The target is a phage protein from Enterobacterales, with this sequence: MSKDKIGINKSTELFYDLACRSFAASWNMFMEVNGDGDANDYLDDPDFMSPFIIHVINHIQNNFERFTTQEGNSGNIHEVNFEMVAAMLVEYSGVFRK

The starting design is an 88-residue helical minibinder: PSEREKAEEILEKMKLYFKDAKKEVKKKGGENNPEMQKLLKEMSDYIKEVEKIKNSDKVDKLKLAEAASSMYFLKDVLADLIEIAKNA

All structures and binding outcomes here are computed from modelled interfaces, and none is measured.

Binder helix 3 supplies most of the interface. Its K61, L62, L64, A65, A68 and Y72 cover a hydrophobic patch formed by target M29, F30, V33, F48 and F52, while its F73 sits among target L18, R21, S22, H59, I60 and F67. From helix 1, K6 rests on target V33 and K13 pairs with target E32. From helix 2, E35 and E42 form salt bridges with target R66. This design is the current lead, and every substitution is in the binder.

## Mutant 1: E42->Y

E42->Y on the target: probable impairment of predicted binding. Glutamate pairs with target R66, whereas the tyrosine mutant has no reliable pose. Losing the negative charge beside that arginine is a plausible cause. The lead keeps E42.

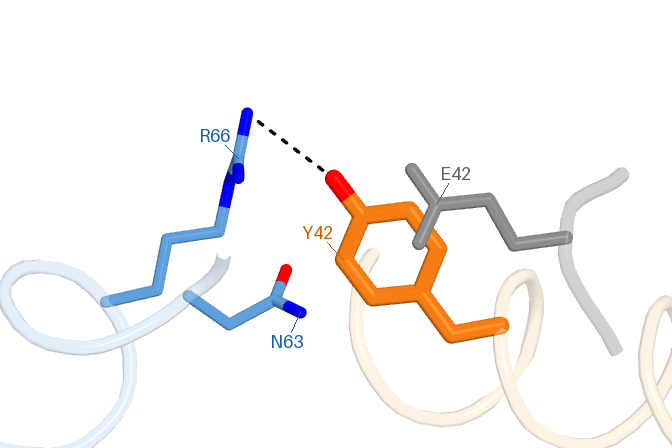
E42->Y near target N63 and R66, with the old side chain gray, the new one orange and target residues blue. Dashes in these pictures mark polar contacts in a single prediction; a bond that most other predictions lack is treated as absent in the text.

## Mutant 2: K61->L

For the K61->L mutant, predicted affinity declines. Lysine lies against target F30, V33 and N34 and hydrogen-bonds to N34; leucine only grazes F30 and N34. Lysine's reach and polar tip probably both help, and it stays.

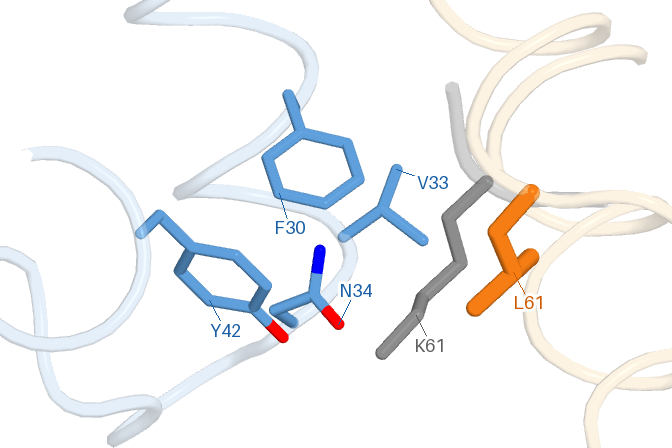
K61->L near target F30, V33, N34 and Y42.

## Mutant 3: Y72->V

If the binder is given Y72->V, it is expected to bind worse. Tyrosine covers target M29, and the valine mutant cannot be placed confidently. Valine's beta-branching may suit this stretch of helix poorly, so the missing ring need not be the cause. Y72 stays.

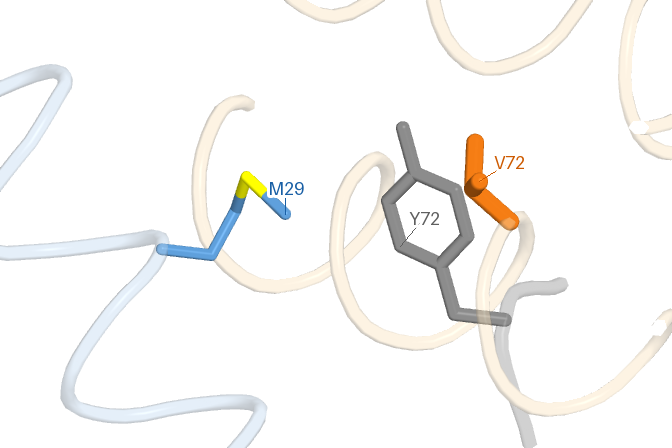
Y72->V, overlaid on the earlier pose, near target M29.

## Mutant 4: E66->Y

Taken on its own, E66->Y appears to strongly disfavor modelled binding. Glutamate rests against target H55; with tyrosine, no dependable pose emerges. The ring may be too bulky here, and the lead is unchanged.

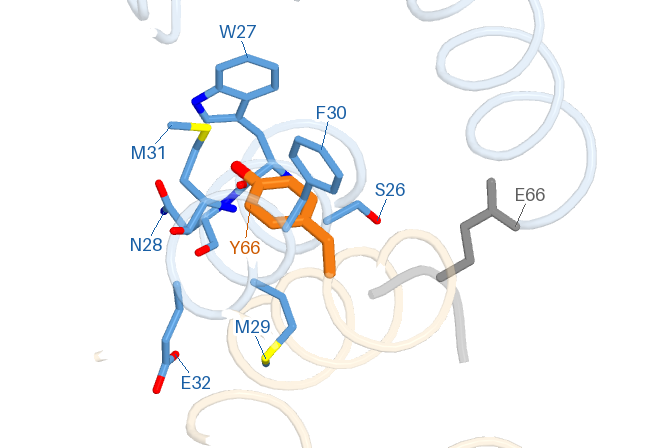
E66->Y, overlaid on the earlier pose, with target S26 through E32.

## Mutant 5: A65->V

Predicted binding strength for A65->V is far lower than for the current lead. Alanine's methyl fits against target M29 and F30, while the mutant's placement is uncertain. There is probably no room for two more methyls, and A65 stays.

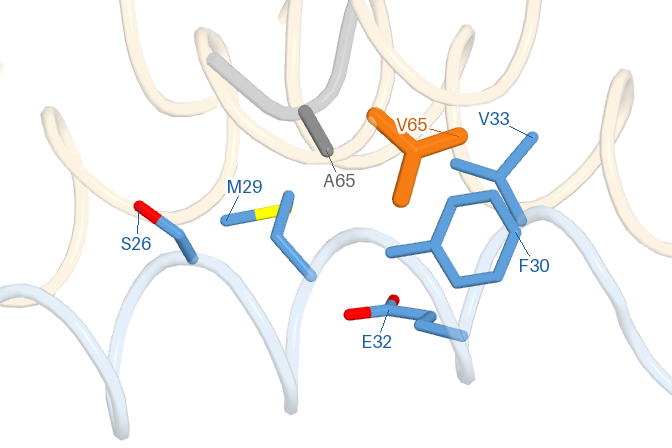
A65->V, overlaid on the earlier pose, near target M29, F30 and V33.

## Mutant 6: E66->N

E66->N on the target: a probable wash in predicted binding. Asparagine contacts target H55 as glutamate does. Together with the tyrosine result, this suggests that size matters more than charge here. The lead retains E66.

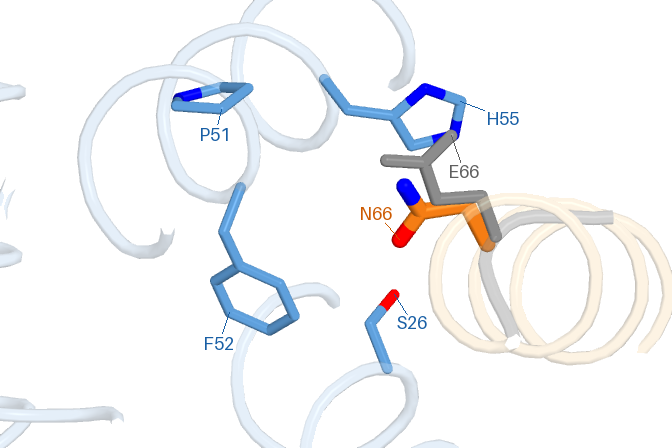
E66->N near target S26, P51, F52 and H55.

## Mutant 7: L62->F

For the L62->F mutant, computed affinity holds steady. Phenylalanine keeps leucine's contacts with target F48 and F52 and adds F30, but binder K61 loses its packing against target F30 and N34. The changes may cancel, and the substitution is not kept.

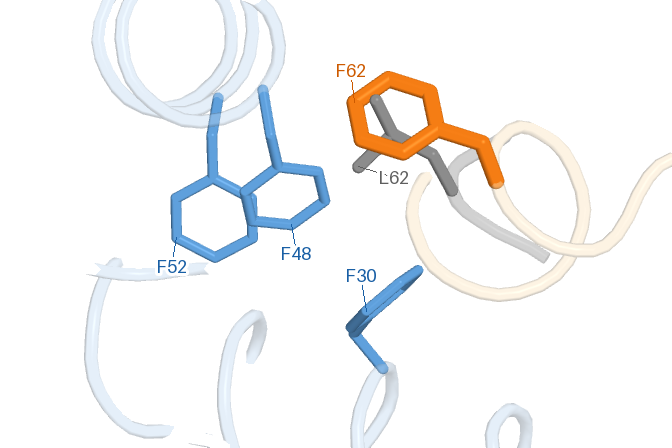
L62->F near target F30, F48 and F52.

## Mutant 8: F73->Y

Given F73->Y, the binder is predicted to bind worse. Phenylalanine occupies the pocket that includes target L18, I60 and F67, and the mutant has no trustworthy pose. Burying a hydroxyl among these nonpolar groups is probably costly. F73 stays.

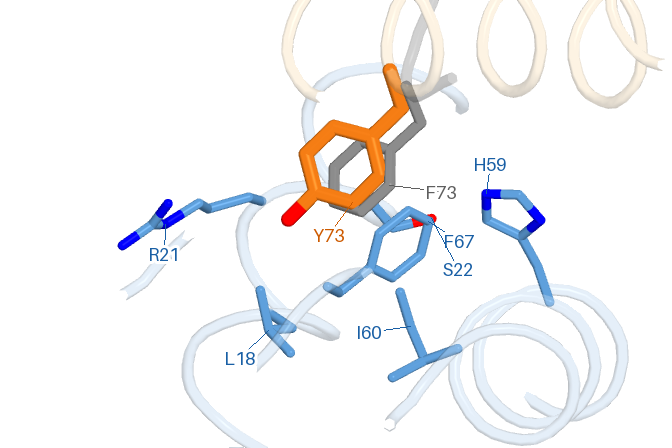
F73->Y among target L18, R21, S22, H59, I60 and F67.

## Mutant 9: Y46->S

By itself, Y46->S appears to heavily disfavor predicted binding. This helix 2 tyrosine only brushes target H59, yet the serine mutant cannot be placed reliably. So light a contact does not explain the loss; the ring may support the binder's own fold. Y46 stays.

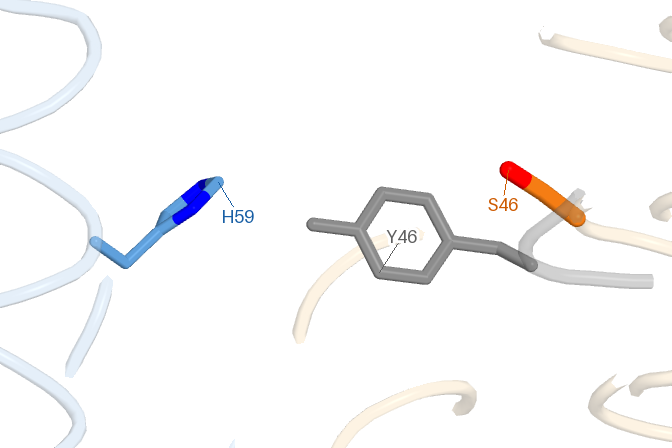
Y46->S, overlaid on the earlier pose, near target H59.

## Mutant 10: K6->S

Modelled binding for K6->S is far weaker than for the current lead. Lysine lies against target V33, and the mutant's pose is unresolved. Serine is probably too short to replace that contact, and the lead keeps K6.

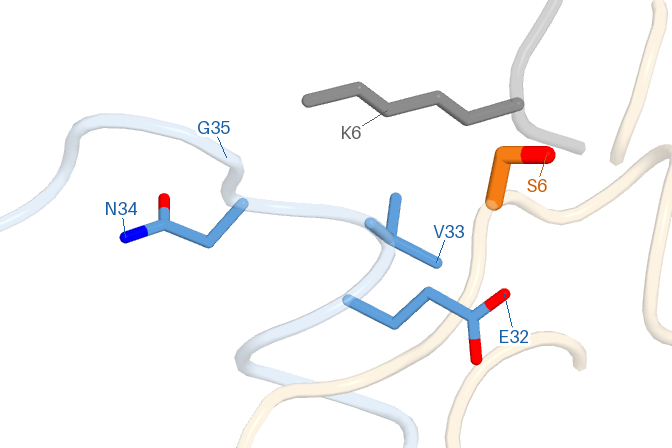
K6->S, overlaid on the earlier pose, near target E32 through G35.

## Mutant 11: A68->M

A68->M on the target: probable severe impairment of predicted binding. Alanine sits directly against target M29, and methionine yields no convincing pose. The longer side chain may hold the helices apart. A68 stays.

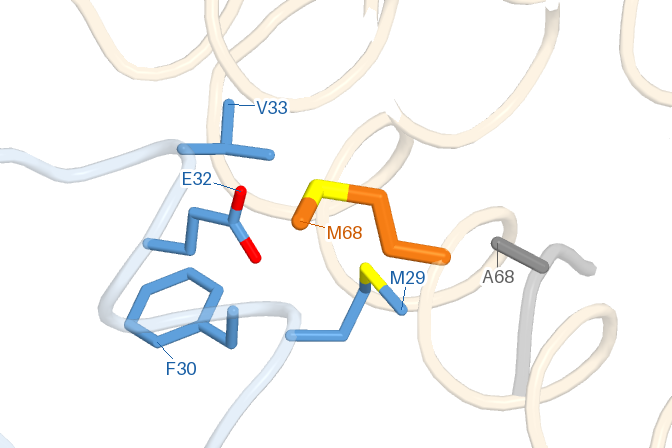
A68->M, overlaid on the earlier pose, near target M29, F30, E32 and V33.

## Mutant 12: K6->N

For the K6->N mutant, predicted affinity falls sharply. Replacing the lysine that rests on target V33 again leaves the pose uncertain. Both short, neutral replacements fare badly, suggesting a need for length, positive charge or both. K6 stays.

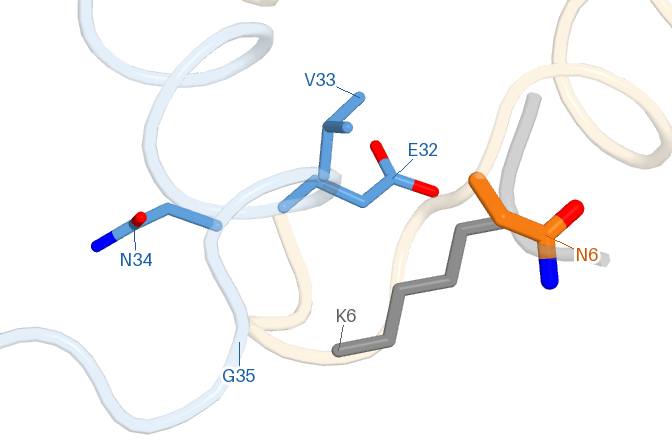
K6->N, overlaid on the earlier pose, near target E32 through G35.

## Mutant 13: S70->L

If the binder is given S70->L, it is expected to bind far worse. Serine lightly contacts target H55 and H59, while the mutant lacks a reliable pose. The space beside these histidines may be too narrow or polar for leucine. S70 stays.

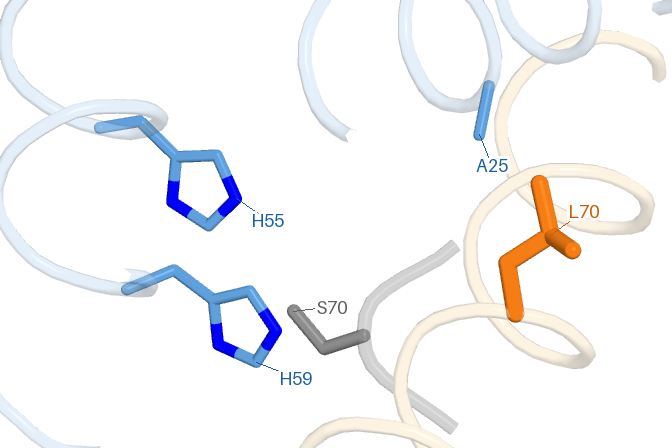
S70->L, overlaid on the earlier pose, near target A25, H55 and H59.

## Mutant 14: S69->G

Taken on its own, S69->G appears to favor predicted binding. Serine contacts target A25 and hydrogen-bonds to S26, whereas glycine only skims A25, S26 and M29. Meanwhile binder S70 gains a hydrogen bond to target H55 and contact with H59. Removing the side chain may let helix 3 seat better, despite a few contacts lost elsewhere. This mutant becomes the current lead.

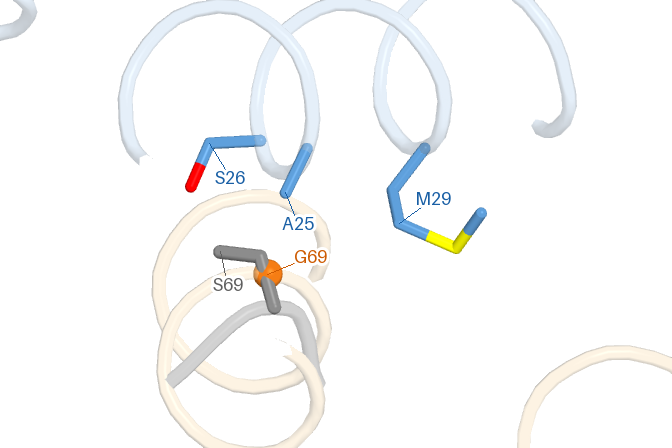
S69->G near target A25, S26 and M29.

## Mutant 15: Y72->A

Computed binding strength for Y72->A seems level with the current lead. Alanine gives up most of tyrosine's contact with target M29, while binder K6 gains a hydrogen bond to the backbone of target V33. The ring seems dispensable here, so the earlier valine result may reflect branching or the presence of binder S69. The lead keeps Y72.

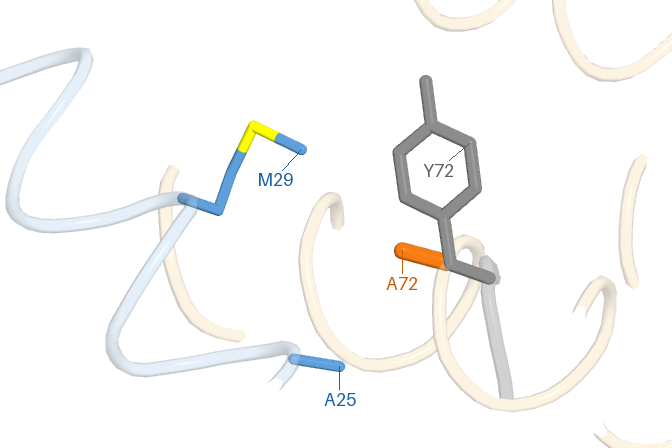
Y72->A near target A25 and M29.

## Mutant 16: L62->I

L62->I on the target: probable large improvement in predicted binding. Leucine contacts target F48 and F52; isoleucine contacts F30 and F48. Binder E66 takes over target F52, and binder L81 now reaches target R66 and F67. Because the two side chains are isomers, shape is the likely cause, perhaps by adjusting how the whole helix lies. I62 joins G69 in the current lead.

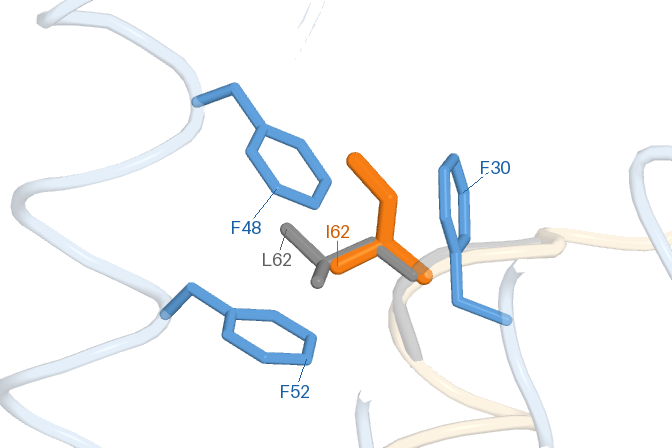
L62->I near target F30, F48 and F52.

## Mutant 17: K13->R

For the K13->R mutant, modelled affinity declines. Both residues form a salt bridge with target E32, so the local contact does not explain it. Farther off, binder D76 loses its salt bridge to target R21, and binder L81 leaves target R66 and F67. The larger arginine may tilt the binder. K13 stays.

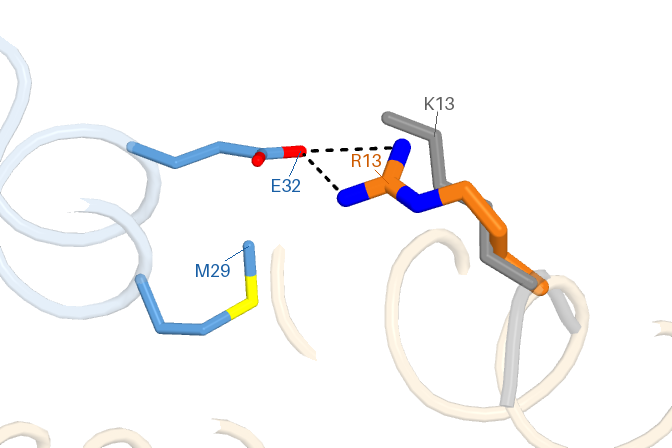
K13->R near target M29 and E32.

## Mutant 18: F73->L

Given F73->L, the binder is predicted to bind far worse. Leucine keeps target R21 and S22 and picks up F67, but loses L18, H59 and I60. The contacts of binder D76 and L81 just described also disappear. Leucine probably underfills a pocket suited to a flat ring, and F73 stays.

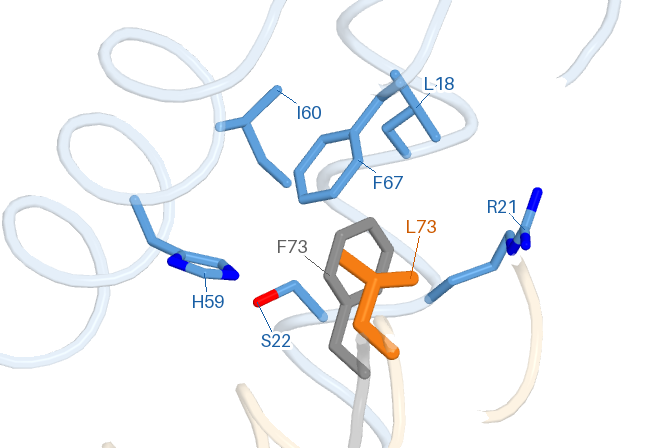
F73->L among target L18, R21, S22, H59, I60 and F67.

## Mutant 19: L81->Y

On its own, L81->Y appears to favor computed binding. Near the end of helix 3, leucine contacts target R66 and F67, whereas tyrosine lies against Q70. Binder L74 gains target F67 as binder V77 and I84 release it. A polar-tipped ring may suit this edge, even though binder D80 comes near the like charge of target E71. Y81 is carried forward.

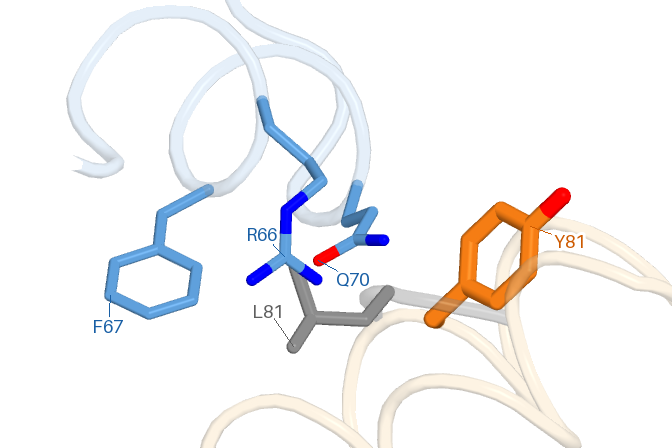
L81->Y near target R66, F67 and Q70.

## The resulting design

The best design combines S69->G, L62->I and L81->Y. It has a confidently modelled interface and is predicted to bind far better than the starting design.

Its sequence is: PSEREKAEEILEKMKLYFKDAKKEVKKKGGENNPEMQKLLKEMSDYIKEVEKIKNSDKVDKIKLAEAAGSMYFLKDVLADYIEIAKNA

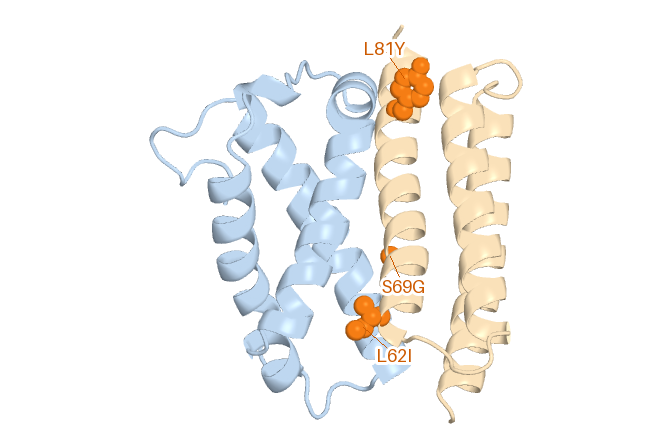
The final complex, with the target pale blue, the binder pale orange and the substitutions L62->I, S69->G and L81->Y as orange spheres.

## What this target wants

The predictions favor a helix with two hydrophobic anchors: phenylalanine at binder position 73, in the pocket around target L18, H59 and I60, and isoleucine at 62, against target F30 and F48. Between them, they favor small binder residues (A65, A68, G69 and S70), with glutamate or asparagine at 66. Tyrosine at 81 suits the edge by target Q70, and position 72 accepts tyrosine or, alongside G69, alanine.

Around this core, the predictions favor binder lysines at 6, 13 and 61 facing target E32 through N34, glutamate at 42 opposite target R66, and tyrosine at 46 near target H59. They disfavor added bulk at binder positions 65, 66, 68 and 70, short neutral residues at 6, and valine at 72. Even conservative changes are predicted to cost binding when they put arginine at 13, or tyrosine or leucine at 73.